Design of a nanobody against the Se/S carrier protein-like domain from Tissierellia

The target is the putative Se/S carrier protein-like domain-containing protein from Tissierellia, of which the sequence shown may be one domain.

Target sequence: MENFYCVVTFHVTQHALIFEKFMNNKGIPVKLMPVPRQVSSSCGTAAKVPCELEYNIKKWCIDENIPIDDFHKVENKKGNNWFSKYINK

Starting nanobody, numbered sequentially along the chain: QVQLQESGGGLVQAGGSLRLSCAASGSTSSIGFMGWYRQAPGKLRELVAAIFIKSGIEYADSVKGRFTISRDNAKNTVYLQMNSLKAEDTAVYYCNAIASEEGDFAAYWGQGTQVTVSS

The predicted pose of the binder on its target:
């Protein structure tokens, strides 16, 4: 039910693979994807992550020396909200 | 789809104890994470305690030694035992679950339960 999603960015693609393996070992699924245009116009790999785990992800990456660039909250593109309009008049 | 129902909140004096429950129902087999968050008035929501199904338990520093998270797998229920409560623990407590969905994931939240600690 969120109008945004969260991604971790990396300096190089190898770091994304290290991060994905680390998160999978925690049992937390992540989705590798192209860096969203809202975050950067450059090509690259990002990992979609649960926004709810922002604190944990940042702490783990520091504590375990998992190399990341940054953590970003990305707004979803505008969708069809007729149901929301109907309820929220 | 997962539904979460919190219970066990209330008013308690400082130094007292409460036990919160979060019952998960629906498509619960793909849950990889369950945790408790809290939000006090004028503050950001913070993680209090978490169970990562494959890797273990984590606590916020502010509650270590006082709070204990546990899980009853048979009932798909997570508990938060809160001992030695302080006024600063006053907040709405929310249960959260994160479940795998083919190639992706989804997060689910309960409605929240109020915990109020008075002196």
């Amino acid at each position: 039910m969120e109008n945004f999603y969260c991604v971790v960015t990396f300096h190089v693609t190898q770091h994304a693979l290290i991060f994905e393996k680390f998160m999978n070992n925690k049992g937390i699924p992540v989705k590798l994807m192209p860096v969203p245009r809202q975050v950067s116009s450059s090509c690259g790999t990002a990992a979609k992550v649960p926004c709810e785990l922002e604190y944990n992800i940042k702490k783990w990456c520091i504590d375990e020396n998992i190399p990341i660039d940054d953590f970003h909250k990305v707004e979803n593109k505008k969708g069809n909200n007729w149901f929301s309009k109907y309820i929220n008049k | 789809q997962v539904q979460l129902q919190e219970s066990g909140g209330g008013l308690v004096q400082a130094g007292g104890s409460l036990r919160l429950s979060c019952a998960a129902s629906g498509s619960t087999s793909s849950i990889g994470f369950m945790g408790w968050y809290r939000q006090a008035p004028g503050k950001l929501r913070e993680l209090v305690a978490a169970i990562f199904i494959k890797s273990g338990i984590e606590y916020a520093d502010s509650v270590k030694g006082r709070f204990t998270i546990s899980r009853d797998n048979a009932k798909n229920t997570v508990y938060l035992q809160m001992n030695s409560l302080k006024a600063e623990d006053t907040a709405v407590y929310y249960c959260n679950a994160i479940a795998s969905e083919e190639g992706d994931f989804a997060a689910y939240w309960g409605q929240g339960t109020q915990v109020t600690v008075s002196s």

Every structure described here is a computed model, and every statement about better or worse binding derives from scoring those models, not from a measurement.

The first design carries the change S55A, in CDR2 of the binder. Provided S55A is present, the binder's hold on the target is predicted to stay about the same, and the starting design remains the reference. Ser55 sits against Lys26 of the target, and Ala55 keeps that contact without the hydroxyl. Elsewhere, the binder's Ala107 loses its contact with the target's Glu52. The hydroxyl of Ser55 probably contributes little here, since removing it costs nothing visible.

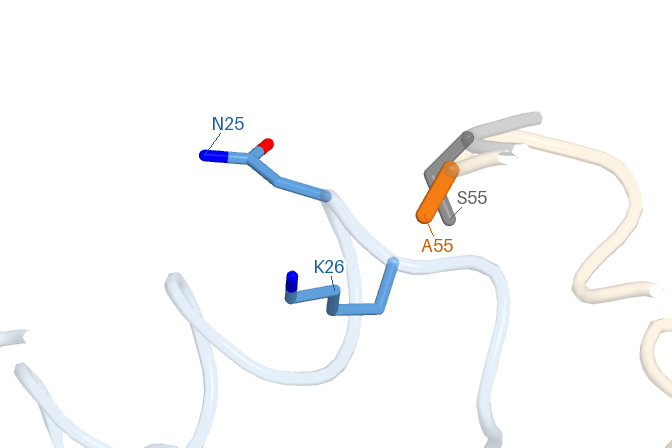
Close-up of S55A, with the old side chain in gray, the new one in orange and the target's Asn25 and Lys26 in blue. Only one of the repeated predictions is pictured each time, with dashes for its possible hydrogen bonds; the text counts only contacts that most of the models share.

The next design places a larger polar side chain at the same position, S55N. After S55N, the predicted affinity for the target is lower, and the starting design is retained. Asn55 still rests on the target's Lys26 and adds a hydrogen bond to the backbone of Asn25. At the same time, the binder's neighbouring Lys54 loses its hydrogen bond to the backbone of the target's Asn24. The contacts show an exchange rather than a clear loss, so they do not settle why the design ranks lower.

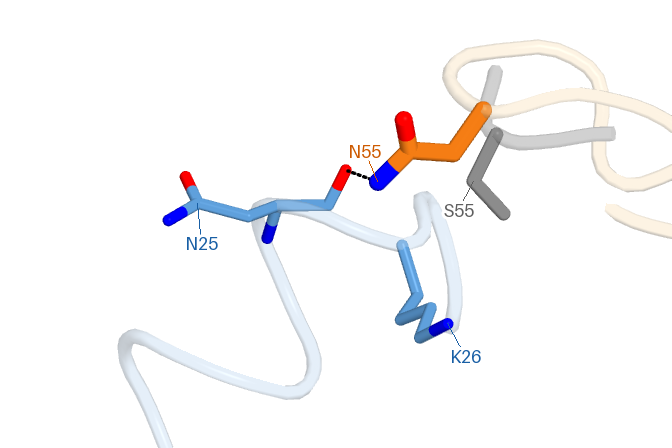
Close-up of S55N beside the target's Asn25 and Lys26.

In CDR3, I98M replaces a branched hydrophobic side chain with a longer, unbranched one. The I98M change seems to hurt badly, according to the prediction, and it is not carried forward. In the best design so far, Ile98 lies against Pro50 and Leu53 of the target. With Met98 the model no longer places the residue with confidence, so no new contacts can be read. Met is hydrophobic too, which suggests that shape and flexibility matter here as well as greasiness.

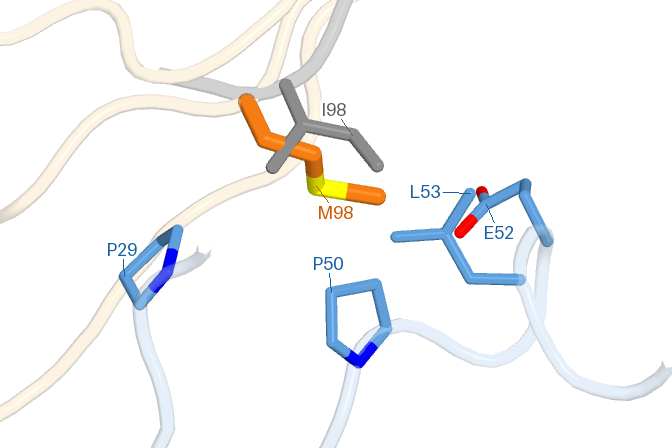
Close-up of I98M near the target's Pro29, Pro50, Glu52 and Leu53.

Returning to CDR2, K54D exchanges a long, positively charged side chain for a short, negative one. Introducing K54D is expected to lower binding to the target, and the starting design stays in place. Lys54 hydrogen-bonds to the backbone of the target's Asn24 and touches Gly27. Asp54 gives up both contacts and leans on the target's Lys26 instead. The opposite charges of Asp54 and Lys26 should attract, but the shorter side chain probably cannot replace what the lysine reaches.

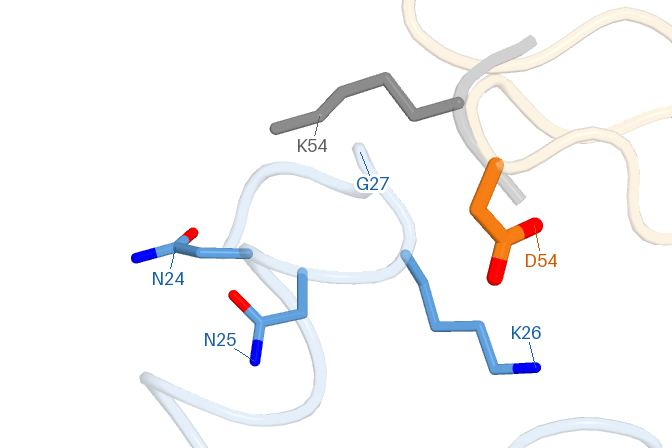
Close-up of K54D by the target's Asn24, Asn25, Lys26 and Gly27.

The next change, A107L, enlarges a small CDR3 residue. What the A107L variant does to predicted binding, relative to the best design so far, is reduce it, and Ala107 is kept. Ala107 touches the target's Glu52; Leu107 keeps this contact and adds one with Pro50. The binder's Ser100 also gains a contact with Pro29, while Lys54 loses its hydrogen bond to the backbone of Asn24. More contact does not bring a better rank here, perhaps because the larger side chain crowds its surroundings.

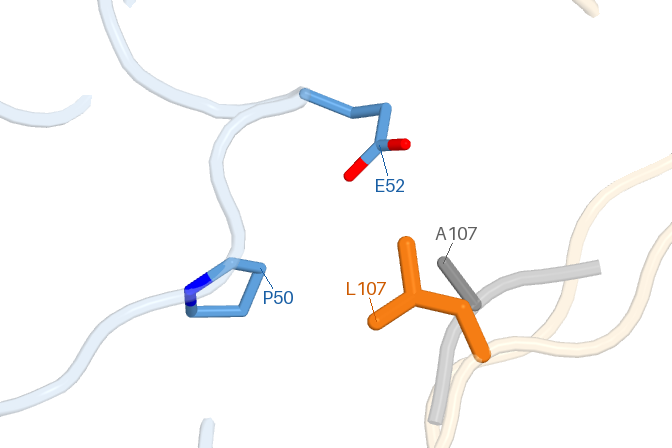
Close-up of A107L against the target's Pro50 and Glu52.

F105E puts a negative charge in place of an aromatic ring in CDR3. Against the best design so far, F105E likely loses on binding by a wide margin, and it is dropped. Phe105 spans a broad patch of the target, touching Pro29, Val30, Lys48, Val49 and Pro50. The model gives no trustworthy placement for Glu105. The nearby Lys48 could in principle welcome an acid, but most of this patch is hydrophobic, and a charged side chain is probably a poor substitute for the ring.

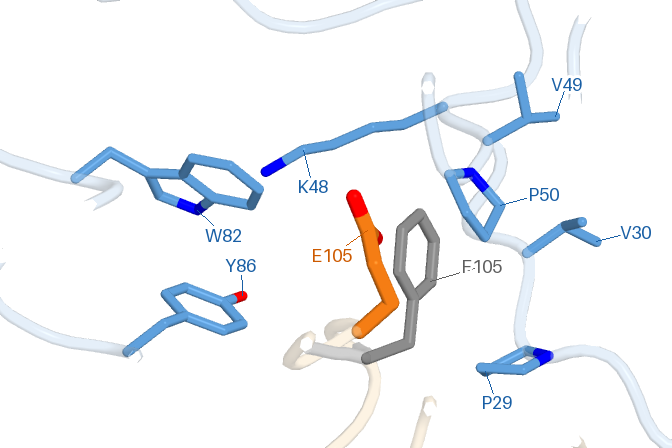
Close-up of F105E among the target's Pro29, Val30, Lys48, Val49, Pro50, Trp82 and Tyr86.

Position 98 is altered again, this time by I98V, which shortens the side chain but keeps it branched. Provided I98V is present, the binder's hold on the target is predicted to remain roughly as it was, and the reference does not change. Val98 keeps the contact with the target's Pro50, gives up Leu53 and gains Pro29. The binder's Asn96 picks up a hydrogen bond to Glu52, while Lys54 loses its bond to the backbone of Asn24 and Ala107 its contact with Glu52. A compact, branched hydrophobic residue appears to be tolerated at this position.

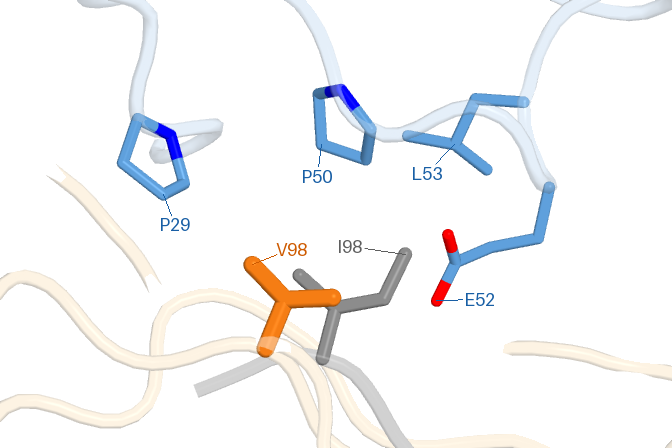
Close-up of I98V near the target's Pro29, Pro50, Glu52 and Leu53.

Two CDR2 changes come together in F52V/S55Y. After F52V/S55Y, the predicted affinity is about the same, and neither change is adopted. Phe52 contacts Ile28, Leu53 and Trp60 of the target; Val52 keeps Ile28 and Trp60 but exchanges Leu53 for Lys26. Tyr55 stays on Lys26, as Ser55 does, and Lys54 loses its hydrogen bond to the backbone of Asn24. Because the changes are made jointly, a cost from one could be hidden by a benefit from the other.

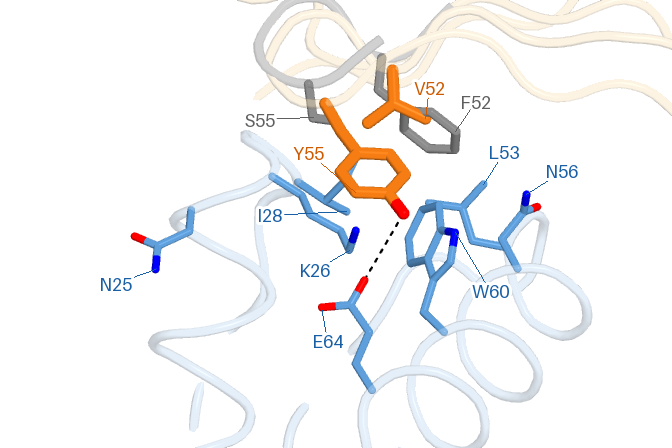
Close-up of F52V and S55Y with the target's Asn25, Lys26, Ile28, Leu53, Asn56, Trp60 and Glu64.

S55D introduces an acid facing a lysine. The S55D change seems to do almost nothing to predicted binding, and Ser55 is kept. Asp55 maintains the contact with the target's Lys26 and adds a salt bridge to it. That lysine is already paired with the binder's Glu58 in the starting design, so a second acid may have little left to offer.

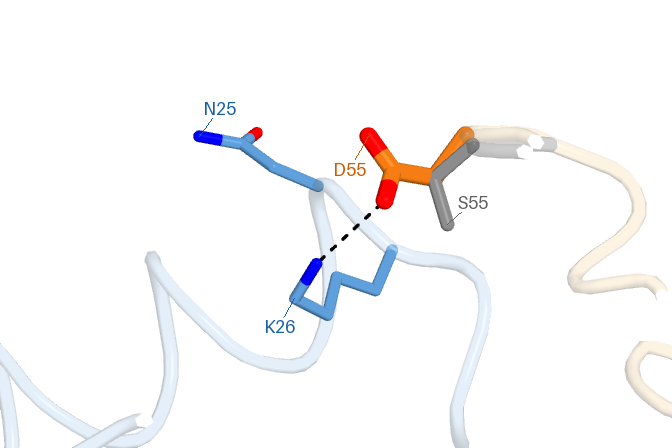
Close-up of S55D beside the target's Asn25 and Lys26.

The following design combines a CDR1 change with one in CDR3, F33L/S100R. Introducing F33L/S100R is expected to leave binding to the target about intact, and the starting design is still the reference. Phe33 touches the target's Leu53; Leu33 does the same and also reaches Ile28. Arg100 settles against Pro29, which Ser100 only grazes. In exchange, Ile98 loses Leu53 and Ala107 loses Glu52. Gains and losses may balance, and the separate effects cannot be known from this pair.

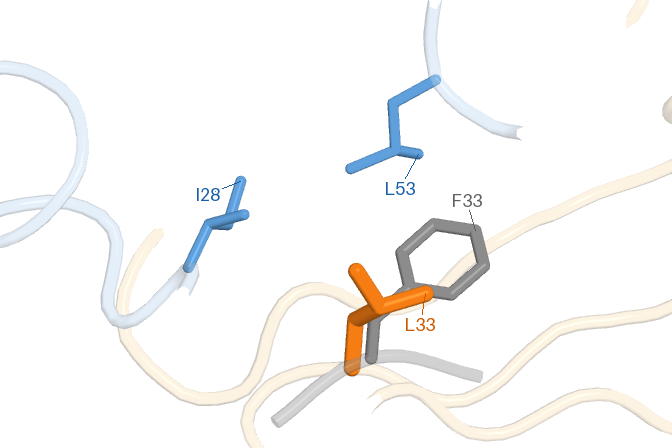
Close-up of F33L, from the F33L/S100R design, by the target's Ile28 and Leu53.

F33Q changes the same CDR1 residue to a polar one. What the F33Q variant does to predicted binding, relative to the best design so far, is improve it, and Gln33 is carried forward. Gln33 still lies on the target's Leu53. Around it, the binder's Leu47 gains a contact with Tyr55 and Phe52 gains one with Asn56. The aromatic ring is evidently not required at position 33 in the model, and the gain may come from these neighbours rather than from the glutamine itself.

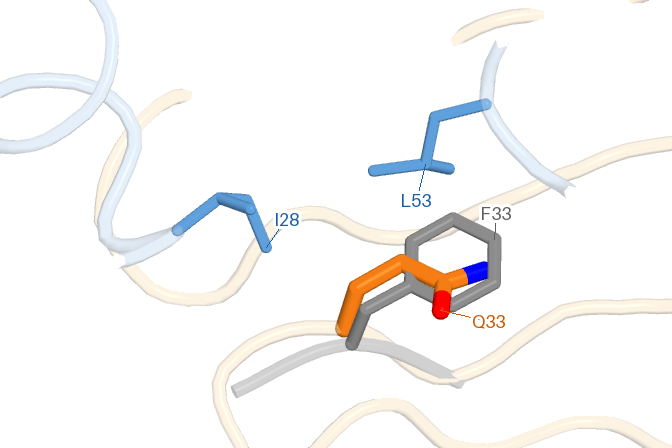
Close-up of F33Q by the target's Ile28 and Leu53.

With Gln33 in place, K54Q/S55E alters two adjacent CDR2 residues. Against the best design so far, K54Q/S55E likely loses on binding, and by a large margin, so both original residues stay. Lys54 reaches the backbone of the target's Asn24 and touches Gly27, while Ser55 sits on Lys26. Neither replacement is positioned reliably in the model. Loss of the positive charge at 54 may contribute, but the pair does not show which change is responsible.

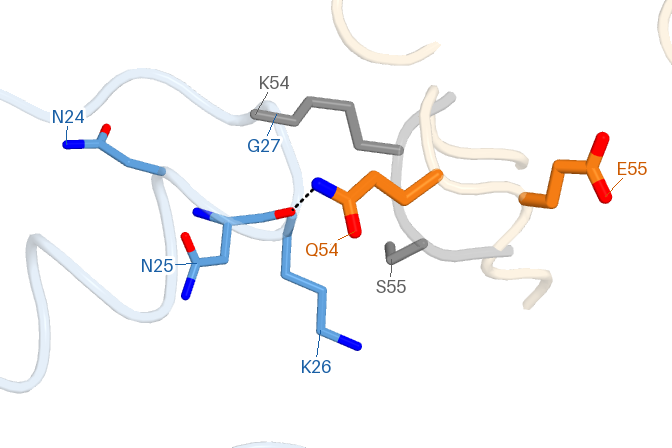
Close-up of K54Q and S55E near the target's Asn24, Asn25, Lys26 and Gly27.

K54S/G103R shortens the same lysine and adds a large, positive side chain in CDR3. Provided K54S/G103R is present, the binder's hold on the target is predicted to loosen greatly, and the design is set aside. Ser54 is too short to reach as far as Lys54 does. Gly103 lies at the edge of the target's Lys31, so Arg103 would bring like charges near each other. Either effect could matter, but the model places neither new residue confidently.

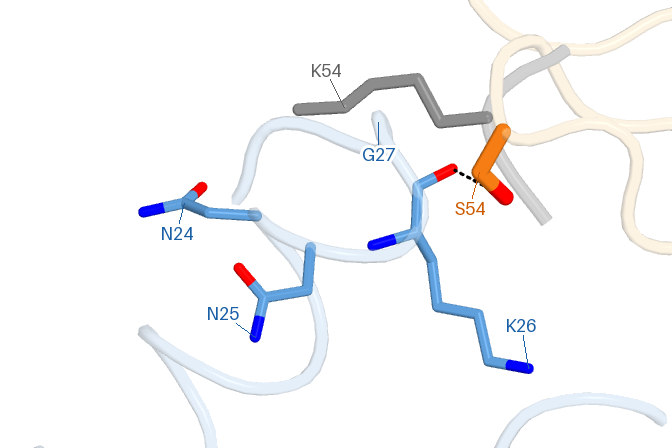
Close-up of K54S, from the K54S/G103R design, near the target's Asn24, Asn25, Lys26 and Gly27.

Q33F/A107T restores the original phenylalanine in CDR1 and enlarges Ala107 in CDR3. After Q33F/A107T, the predicted affinity is lower, and Gln33 and Ala107 are both retained. Phe33 finds no lasting contact with the target, whereas Thr107 remains on Glu52. Ser55 gains a hydrogen bond to the backbone of Lys26, Glu58 a salt bridge with Lys26, and Ile98 a contact with Pro29. Against this, Leu47 loses Tyr55, and Phe52 loses Leu53 and Asn56. The lost hydrophobic contacts may outweigh the polar gains, though the two changes are not separated.

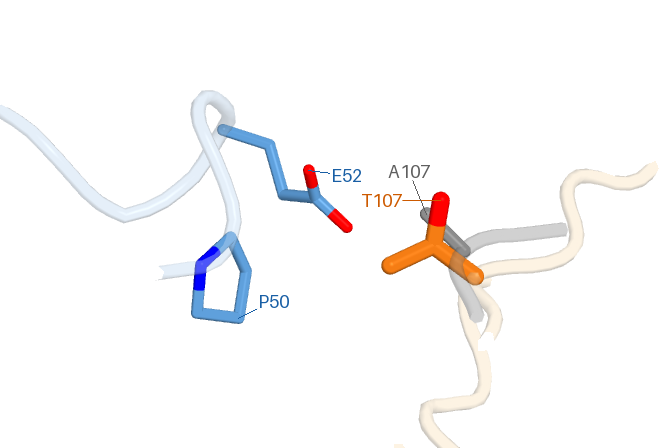
Close-up of A107T, from the Q33F/A107T design, by the target's Pro50 and Glu52.

G32Y gives CDR1 an aromatic side chain where there was none. The G32Y change seems to help in the prediction, and Tyr32 joins Gln33 in the best design so far. Gly32 only skims the target's Gly27 and Ile28, while Tyr32 lies against Ile28 and Pro29. Ser55 gains a hydrogen bond to the backbone of Lys26; Lys54 loses its bond to the backbone of Asn24, and Phe105 its contact with Pro29. An aromatic ring suits a surface of isoleucine and proline, which probably explains much of the gain.

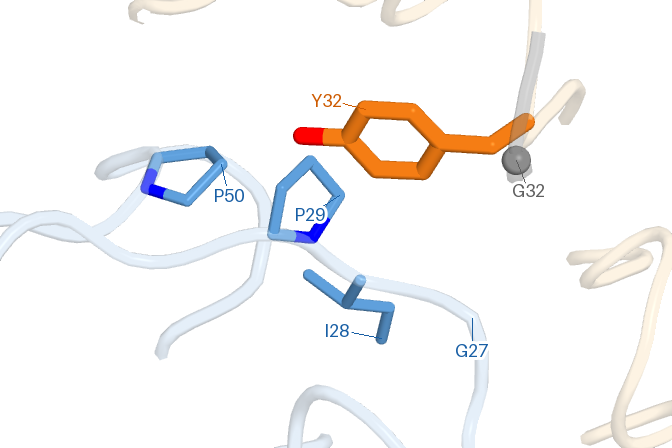
Close-up of G32Y over the target's Gly27, Ile28, Pro29 and Pro50.

D104E lengthens an acidic CDR3 side chain without altering its charge. Introducing D104E is expected to lower binding to the target sharply, and Asp104 is kept. Asp104 forms a salt bridge with the target's Lys48, but the model offers no dependable position for Glu104. As the charge is the same, the extra length is the likely problem.

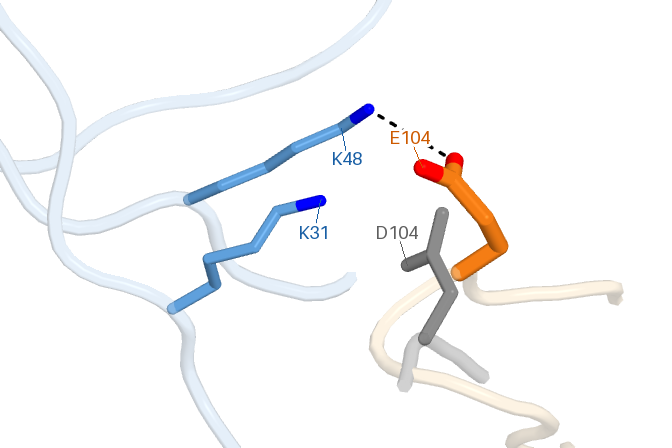
Close-up of D104E with the target's Lys31 and Lys48.

Y32F/A107G removes a hydroxyl in CDR1 and the last side-chain carbon at position 107 in CDR3. What the Y32F/A107G variant does to predicted binding, relative to the best design so far, is improve it, and both changes are carried forward. Phe32 keeps the contacts of Tyr32 with Ile28 and Pro29, so the hydroxyl seems dispensable. Gly107 hardly meets Glu52, but Ile98 now touches that residue. The gain belongs to the pair, since neither change is tested alone.

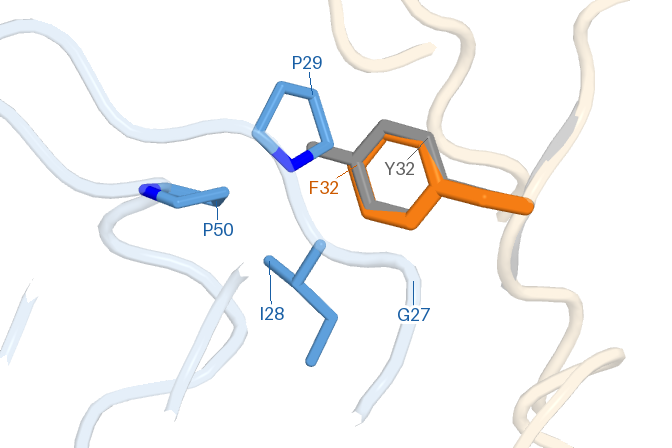
Close-up of Y32F, from the Y32F/A107G design, over the target's Gly27, Ile28, Pro29 and Pro50.

This last variant is the overall best. It differs from the starting nanobody by G32F/F33Q/A107G and is predicted to bind far better.

Final sequence: QVQLQESGGGLVQAGGSLRLSCAASGSTSSIFQMGWYRQAPGKLRELVAAIFIKSGIEYADSVKGRFTISRDNAKNTVYLQMNSLKAEDTAVYYCNAIASEEGDFAGYWGQGTQVTVSS

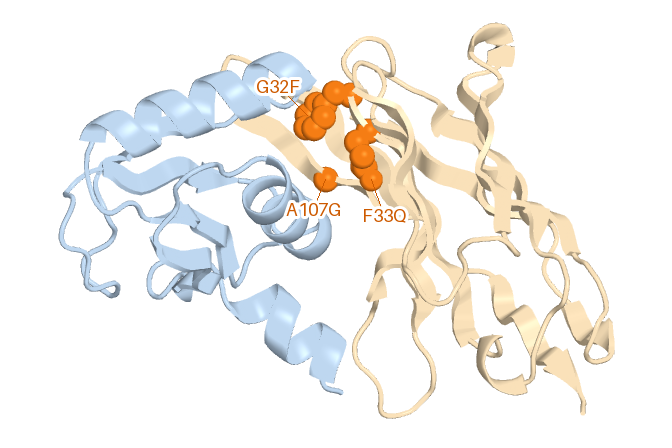
The whole final complex, with the target in pale blue, the binder in pale orange and the side chains that differ from the start as orange spheres.

Taken together, the predictions favor a binder that covers the target's hydrophobic surface closely and places a few charges precisely. At position 32, an aromatic side chain over Ile28 and Pro29 is favored over glycine. At position 33, glutamine against Leu53 is preferred to phenylalanine, so hydrophobicity is not needed everywhere. Phe105 should remain a large hydrophobic residue on Lys48, Val49 and Pro50, and an acid there is to be avoided. Position 98 favors a branched aliphatic residue, isoleucine or valine, against Pro50, and not methionine.

Among the charged positions, Asp104 pairs with the target's Lys48, and the longer glutamate is strongly disfavored. Lys54 is best left alone: aspartate lowers the predicted binding by itself, while glutamine and serine fail only in company with other changes. Position 55 beside Lys26 is more forgiving. Alanine and aspartate are neutral there, asparagine is worse, and an added salt bridge earns nothing visible. Position 107 near Glu52 favors a small residue. Leucine is unfavorable, threonine appears only in a losing pair and glycine only in a winning one. Phe52 bridges Ile28, Leu53, Asn56 and Trp60 in the final model, but its one replacement, valine, is tested only alongside another change. Tyr37, Leu47, Glu58 and Trp109 also contact the target and are never varied, so keeping them is a matter of caution, not a tested lesson.